Student: The target is a DUF2624 domain-containing protein from Bacillales: MNPFVQQFINQKLKTITVDELLKHAKNYNINLSQAEAAKIITILKAEKNISIDNDEQHRNIIKKIGKEVNVNLAKKANELLRQFKK

The starting binder is a nanobody, numbered sequentially along its chain: DVQLVESGGGLVQPGGSLRLSCAASGFTFRTFKLGWFRQAPGKEREFIGAILPGGNSTYYEVSEKGRFTISRDNSKNTLYLQMNSLRPEDTAVYYCAATLRIMSLKNYDYWGQGTLVTVSS

In silico complex, binder last:
């Protein structure tokens, strides 16, 4: 358990805006529209608690992105998440 | 090719201060988790602390609380360690490190060559 990263994620999810998500995505070379970013934020905020150690929760979030936003973004988000977890 | 180069080390009196710099190139600096380590003679390498890509989220080992400050300037691709109230036991080679493995606290992929800090009375 890495409580430092867990606290960072929890704080970011409380305050994340569409503009902030677009900026982060650009830093990782991921193109998002404003509409796509809003959908992703809705998916993330529907999770009451996101645990950095809960891989099943992460997979379900990725599946929701693929179904509700688009499959190419889900693939990119999954690859980025895998890099973070190595 | 990834490169990290520390600078700012030297000889300092007990109670003094030093600011170390780590200049980075060859990767997208703003997306990496960065960390500082040190290795005193005859001891294992010791984790000092880390800073996340956003630049406002830092972690410090308990032993360094209050004396050391980690910061980063993403526009200059530079990581900093401000060390205050230095003691002889802070004498070590100081290393910066970088990784995309954000979920790990202490695992890093890229390392600098180190800069020597000597605290001598």
């Amino acid at each position: 358990m890495n409580p430092f990263v867990q606290q960072f994620i929890n704080q970011k999810l409380k305050t994340i805006t569409v503009d902030e998500l677009l900026k982060h995505a650009k830093n990782y070379n991921i193109n998002l529209s404003q509409a796509e970013a809003a959908k992703i934020i809705t998916i993330l905020k529907a999770e009451k608690n996101i645990s950095i150690d809960n891989d099943e929760q992460h997979r379900n979030i990725i599946k929701k992105i693929g179904k509700e936003v688009n499959v190419n973004l889900a693939k990119k988000a999954n690859e980025l998440l895998r890099q973070f977890k190595k | 090719d990834v490169q990290l180069v520390e600078s700012g080390g030297g000889l300092v009196q007990p109670g003094g201060s030093l600011r170390l710099s780590c200049a980075a190139s060859g990767f997208t600096f703003r997306t990496f988790k960065l960390g500082w380590f040190r290795q005193a003679p005859g001891k294992e390498r010791e984790f000092i602390g880390a800073i996340l890509p956003g630049g406002n989220s830092t972690y410090y080992e308990v032993s360094e609380k209050g004396r050391f400050t980690i910061s980063r300037d993403n526009s200059k691709n530079t990581l900093y360690l401000q060390m205050n109230s230095l003691r002889p036991e802070d004498t070590a080679v100081y290393y910066c490190a970088a990784t995309l493995r954000i979920m790990s606290l202490k695992n890093y992929d890229y390392w600098g060559q180190g800069t020597l800090v000597t605290v001598s009375s």

Tutor: All structures and binding changes here come from computational prediction, not measurement.

Student: In the binder's CDR3, Ile102 rests against target Phe84 and shares a backbone hydrogen bond with it. How do you rate Ile102Leu?

Tutor: Very harmful, by prediction. The candidate has no reliable placement on the target. Leucine is similarly hydrophobic, so isoleucine's shape may matter.

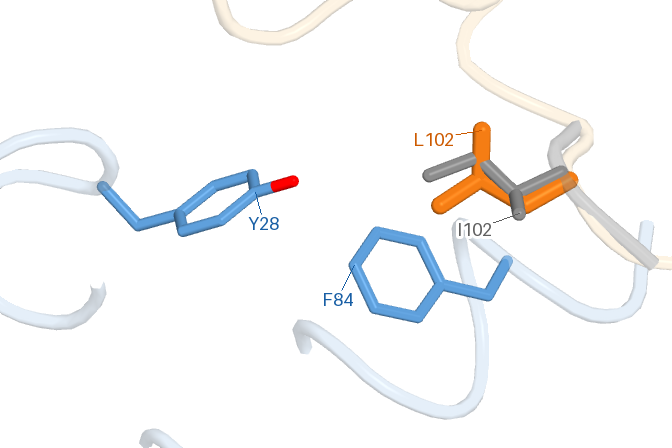
Ile102Leu overlaid on the earlier pose, with the old side chain gray, the new one orange, and target Tyr28 and Phe84 blue. Each close-up shows one of several predicted models, with close polar atoms joined by dashes; a bond that most other predictions lack is treated as absent in the text.

Student: Leu52 in CDR2 contacts target Phe4 and Phe8. What does Leu52Val do to affinity?

Tutor: Predicted affinity falls, and the binding position becomes uncertain. Valine may be too short to reach those rings.

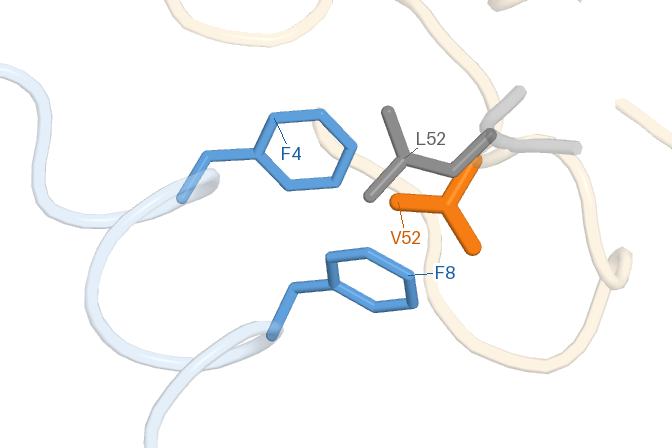
Leu52Val beside target Phe4 and Phe8.

Student: Tyr59 in CDR2 touches target Phe4, and Arg101 in CDR3 touches target Lys86. True or false: Tyr59Phe with Arg101Tyr boosts affinity.

Tutor: False; computed affinity drops sharply. No dependable complex emerges, and this pair alone cannot tell us which replacement is responsible.

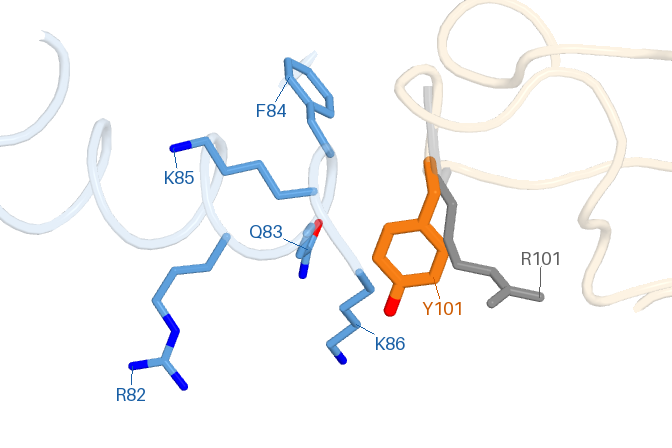
Arg101Tyr overlaid on the earlier pose, near target Phe84, Lys85 and Lys86.

Student: Leu105 in CDR3 grazes target Asn2 and Phe4. I only have budget for improvements. Does Leu105Phe qualify?

Tutor: It doesn't; predicted binding is far weaker, with no clear docking. There may be too little room for a ring.

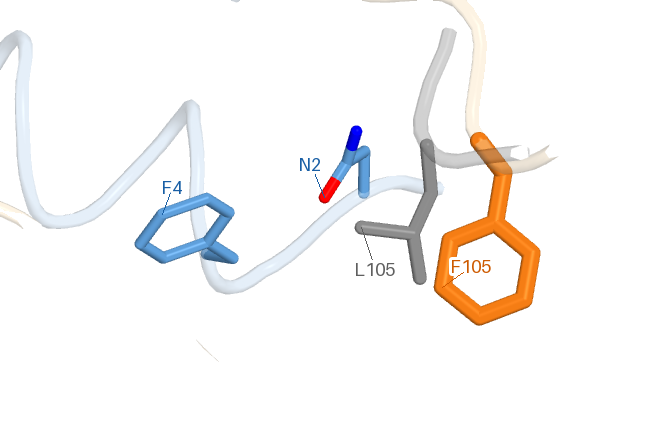
Leu105Phe overlaid on the earlier pose, near target Asn2 and Phe4.

Student: Thr31 in CDR1 lies against target Asn27 and Tyr28, and binder Ile102 against target Phe84. Is Thr31Leu with Ile102Leu better, worse or the same?

Tutor: Much worse in the prediction, and the placement is unreliable. Ile102Leu does that alone, so the effect of Thr31Leu is unclear.

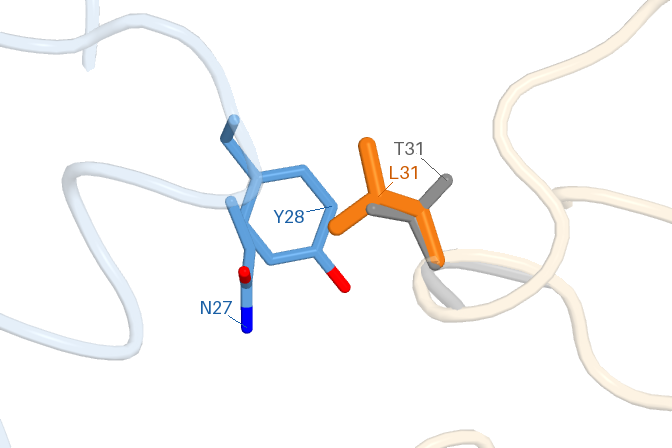
Thr31Leu overlaid on the earlier pose, near target Asn27 and Tyr28.

Student: Rate Arg101Tyr alone, at the CDR3 contact with target Lys86.

Tutor: Strongly harmful to predicted binding, leaving no trustworthy pose. Arginine's flexibility or charge may suit this end of the target chain. This replacement could account for the earlier loss alongside Tyr59Phe.

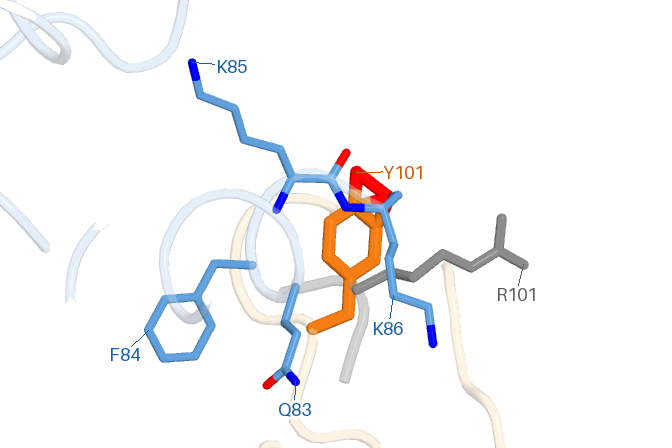
Arg101Tyr beside target Gln83, Phe84, Lys85 and Lys86.

Student: Binder Leu52 and Tyr59 both meet target Phe4, and Leu52 also meets target Phe8. How does affinity change with Leu52Phe plus Tyr59Met?

Tutor: Predicted affinity falls. The complex is too uncertain to explain why, and either replacement could be the cause.

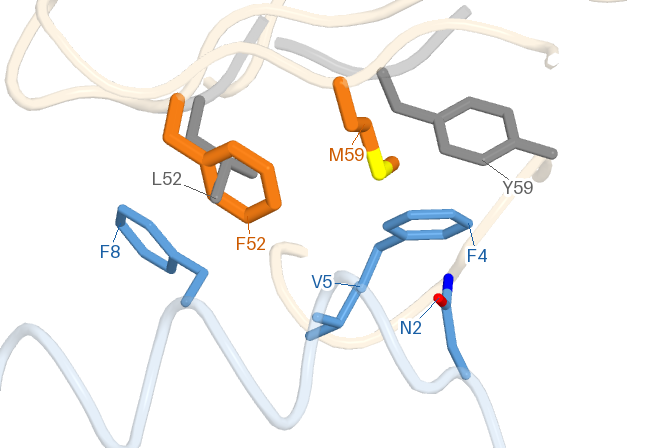
Leu52Phe and Tyr59Met near target Phe4, Val5 and Phe8.

Student: Pro53 in CDR2 only brushes target Tyr28. True or false: Pro53Ser raises affinity.

Tutor: False; modelled affinity goes down, without a settled pose. Proline may help by shaping the loop despite its light contact.

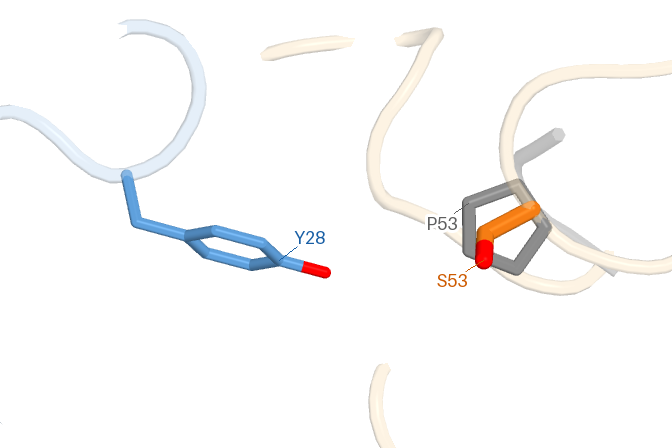
Pro53Ser beside target Tyr28.

Student: Does Tyr59Trp, at the CDR2 contact with target Phe4, earn a place in my budget?

Tutor: It doesn't; expected binding drops steeply and the docking is doubtful. Tryptophan is still aromatic, but perhaps too bulky here.

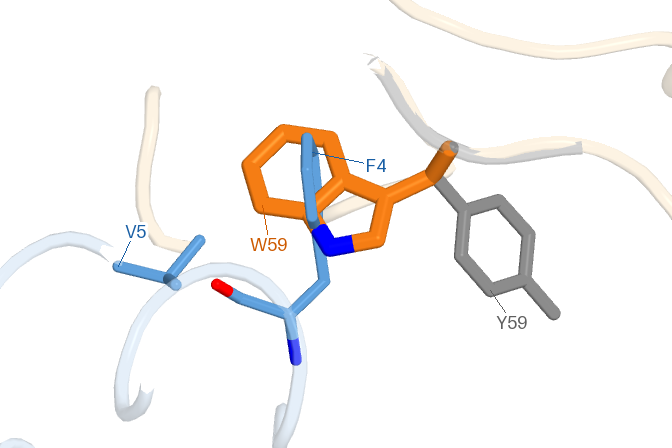
Tyr59Trp overlaid on the earlier pose, near target Phe4 and Val5.

Student: Leu100 in CDR3 lightly touches target Gln83 and Phe84. Is Leu100Gly better, worse or the same?

Tutor: Worse, as computed, with no convincing placement. Glycine may make the loop too flexible.

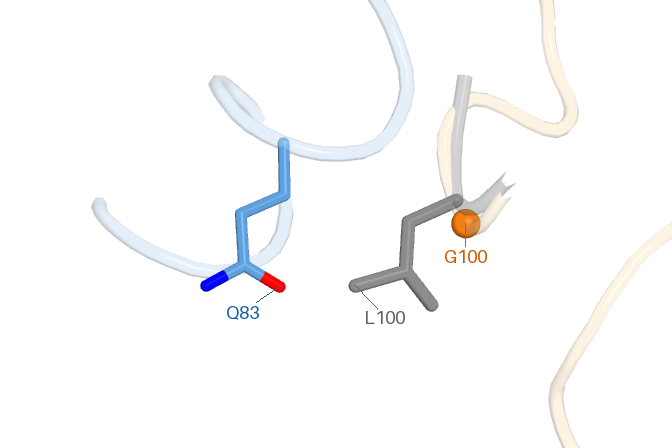
Leu100Gly beside target Gln83.

Student: Back at binder Leu105, which skims target Asn2 and Phe4, how do you rate Leu105Arg?

Tutor: Very harmful, by prediction, and no reliable complex forms. Arginine and phenylalanine are both larger than leucine, so crowding is a possible shared cause. The starting binder remains the current lead.

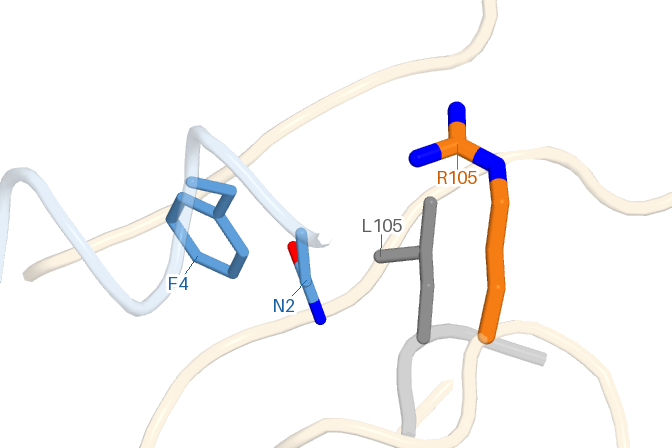
Leu105Arg overlaid on the earlier pose, near target Asn2 and Phe4.

Student: Gly54 in CDR2 has no consistent contact with the target. Describe the change in affinity from Gly54Leu.

Tutor: Predicted affinity rises sharply, and this candidate becomes the current lead. Leu54 reaches target His24 and Asn27, although binder Leu52 loses its contact with target Phe4. The added side chain probably covers helix surface that glycine leaves exposed.

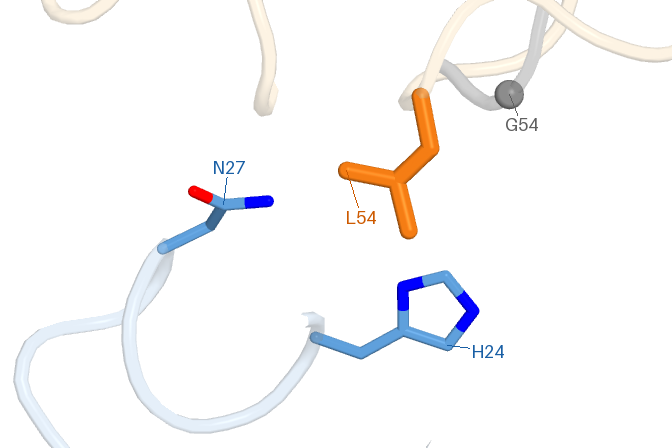
Gly54Leu beside target His24 and Asn27.

Student: Met103 in CDR3 nestles against target Ile52, Phe84 and Lys85 and pairs its backbone with that of Phe84. Both it and binder Ser104 make backbone hydrogen bonds to target Asn2. True or false: Met103Glu with Ser104Thr boosts affinity.

Tutor: False; computed affinity falls far below the current lead's, and the placement becomes uncertain. Burying a charge among hydrophobic residues is a plausible cause, though Ser104Thr may contribute too.

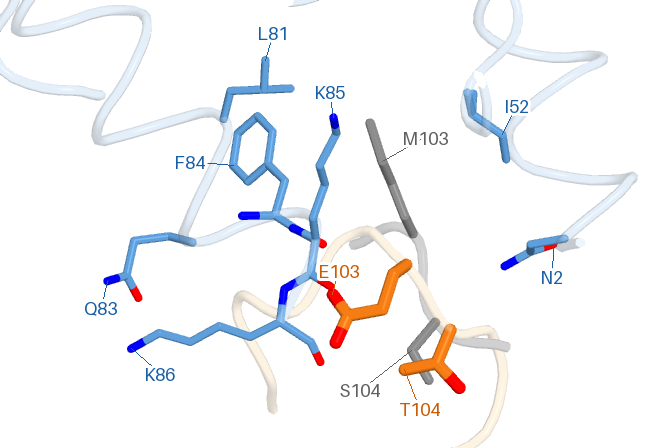
Met103Glu and Ser104Thr overlaid on the earlier pose, near target Asn2, Ile52, Phe84 and Lys85.

Student: In the current lead, binder Leu52 touches target Phe8, while binder Met103 sits by target Ile52, Phe84 and Lys85. Does Leu52Phe with Met103Phe qualify for my budget?

Tutor: It qualifies; predicted binding goes up, and both replacements join Leu54 in the current lead. Phe52 spans target Phe4, Val5 and Phe8. Phe103 gives up the hydrogen bond to target Asn2, but keeps methionine's other contacts and adds target Ile9 and Leu81. Binder Leu54 also gains a backbone hydrogen bond to target Lys12.

The rings probably fill these hydrophobic patches more completely, though neither can take the credit alone. Phe52's presence here hints that Tyr59Met is the liability in the earlier pairing, but the rest of the binder differs too.

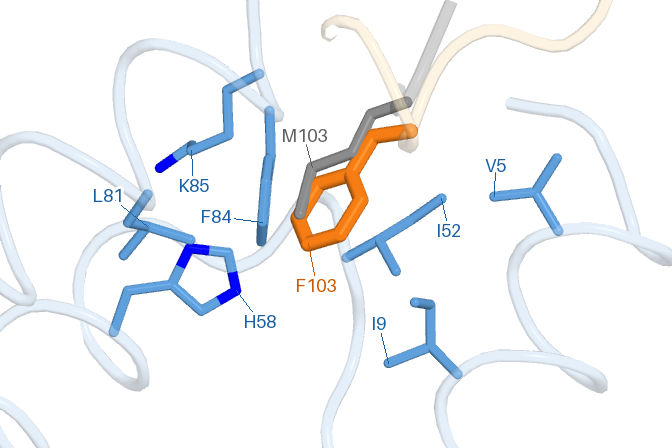
Met103Phe among target Ile9, Ile52, Leu81, Phe84 and Lys85.

Student: Ser57 in CDR2 lies against target Phe8. Is Ser57Pro better, worse or the same as the current lead?

Tutor: Better, as modelled, so Pro57 is carried forward. It keeps the contact with target Phe8, which binder Leu54 now touches too, and binder Leu100 settles against target Gln83. Proline may stiffen the loop in a useful shape while offering the aromatic ring a nonpolar surface.

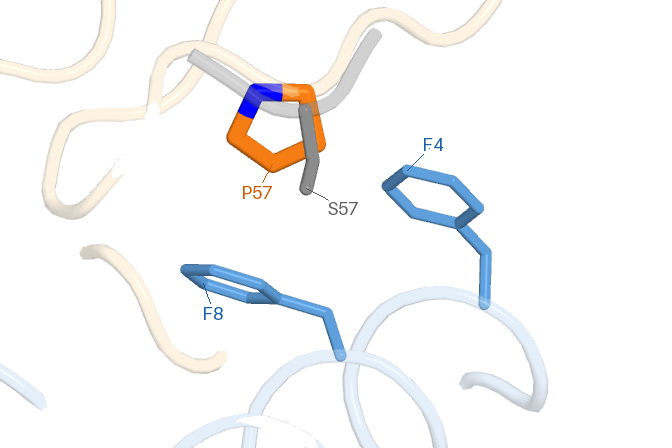
Ser57Pro beside target Phe4 and Phe8.

Student: In CDR3, Leu100 now contacts target Gln83, and Ile102 contacts target Phe84. Rate Leu100Tyr with Ile102Leu.

Tutor: Harmful, by prediction. Both new side chains keep those partners, and Leu102 makes a backbone hydrogen bond with Phe84, while binder Thr31 loses one to target Tyr28. These contacts don't clearly explain the decline. Ile102Leu is a suspect, given its effect on the starting binder.

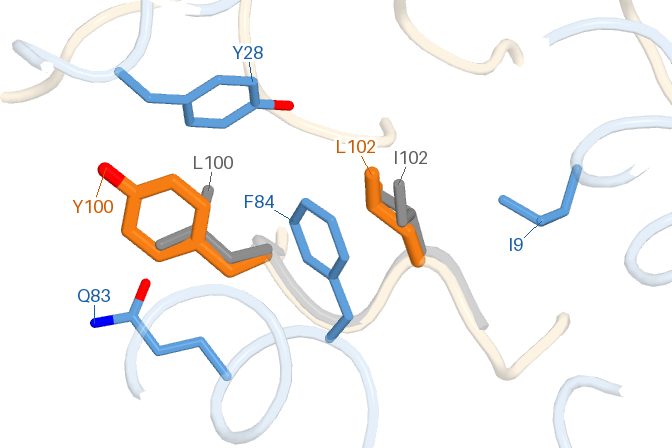
Leu100Tyr and Ile102Leu near target Tyr28, Gln83 and Phe84.

Student: Binder Leu54 touches target Phe8 and His24 and has a backbone hydrogen bond to target Lys12, while binder Leu100 meets target Gln83. What happens to affinity with Leu54Gly plus Leu100Ser?

Tutor: Predicted affinity falls steeply. Gly54 keeps the bond to Lys12 but no longer reaches Phe8 or His24. Ser100 still touches Gln83 and adds a hydrogen bond to it, while binder Thr31 loses its bond to target Tyr28. The missing side chain at 54 probably explains much of the loss, since adding it alone gives a large predicted gain.

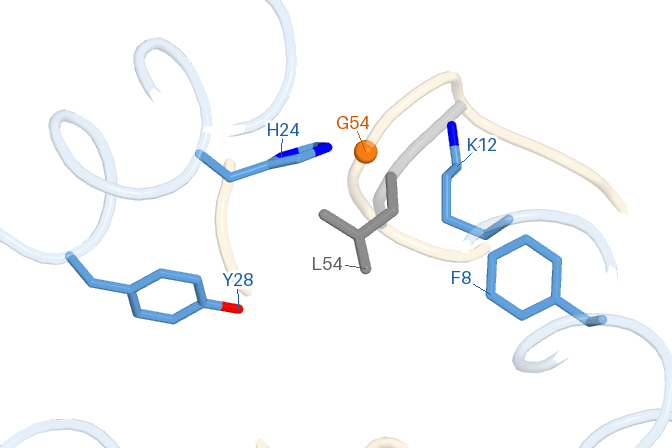
Leu54Gly near target Phe8, Lys12, His24 and Tyr28.

Student: Binder Pro57 rests on target Phe8. True or false: Pro57Trp raises affinity.

Tutor: False; expected affinity goes down. Trp57 touches target Phe4, Gln7, Phe8 and Gln11, and binder Ile102 regains its backbone bond with target Phe84. However, binder Leu54 trades target Phe8 for Tyr28, and binder Thr31 loses its hydrogen bond to that tyrosine. Since proline outranks both serine and tryptophan, loop shape may matter more here than breadth of contact.

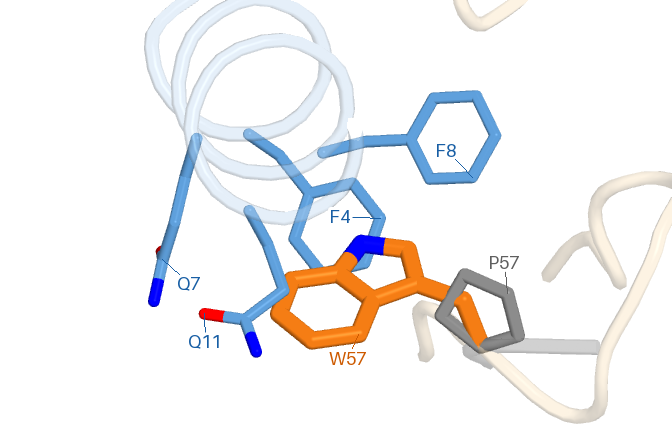
Pro57Trp beside target Phe4, Gln7, Phe8 and Gln11.

Student: In CDR3, Ile102 leans on target Phe84 and Leu105 on target Asn2. Does Ile102Asn with Leu105Asp make my budget?

Tutor: It doesn't; computed binding is far weaker, with no dependable pose. Swapping two hydrophobic side chains for a polar and a charged one probably undermines the loop's packing, though their effects can't be separated.

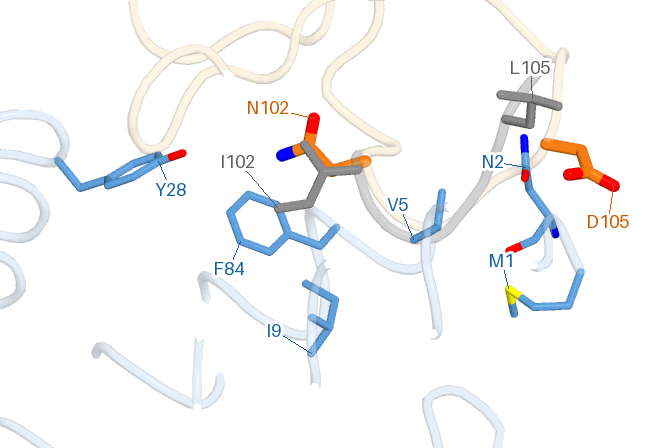
Ile102Asn and Leu105Asp near target Asn2, Val5, Ile9 and Phe84.

Student: Which candidate ranks highest overall?

Tutor: The one carrying Leu52Phe, Gly54Leu, Ser57Pro and Met103Phe, predicted to bind far better than the starting nanobody: DVQLVESGGGLVQPGGSLRLSCAASGFTFRTFKLGWFRQAPGKEREFIGAIFPLGNPTYYEVSEKGRFTISRDNSKNTLYLQMNSLRPEDTAVYYCAATLRIFSLKNYDYWGQGTLVTVSS

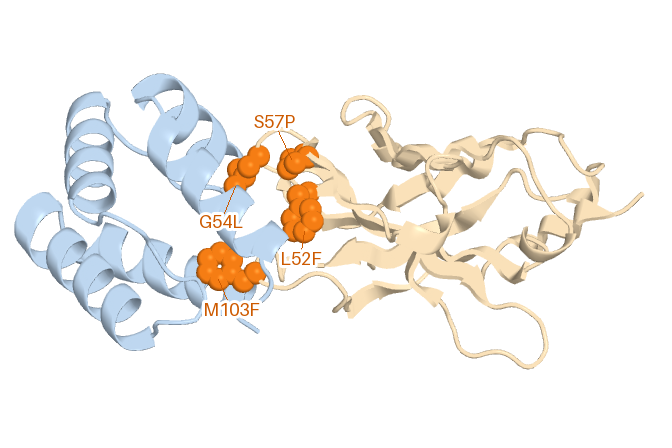
The whole final complex, with the target pale blue, the binder pale orange and the side chains that differ from the start as orange spheres.

Student: So what does this target want from a binder?

Tutor: The predictions favor well-fitted hydrophobic side chains against its helices. In CDR2, the clearest gain comes from leucine at 54, covering target Phe8 and His24. Beside it, they favor proline at 57 on target Phe8 and keeping tyrosine at 59 on target Phe4. They also favor a pair of phenylalanines, one at 52 across target Phe4, Val5 and Phe8, the other at 103 among target Ile9, Ile52, Leu81 and Phe84, with a backbone hydrogen bond to that last residue.

Elsewhere in CDR3, they favor retaining isoleucine at 102 against target Phe84, arginine at 101 by target Lys86, and leucines at 100 and 105. In CDR1, Arg30 and Thr31 cover the patch at target Asn27 and Tyr28, though no candidate isolates their contribution.

They disfavor trimming binder positions 52, 54 or 100, replacing the prolines at 53 or 57, and adding bulk at 59 or 105. Candidates with polar or charged side chains at 102, 103 or 105 all rank far lower, and even swapping isoleucine for leucine at 102 is predicted to be costly.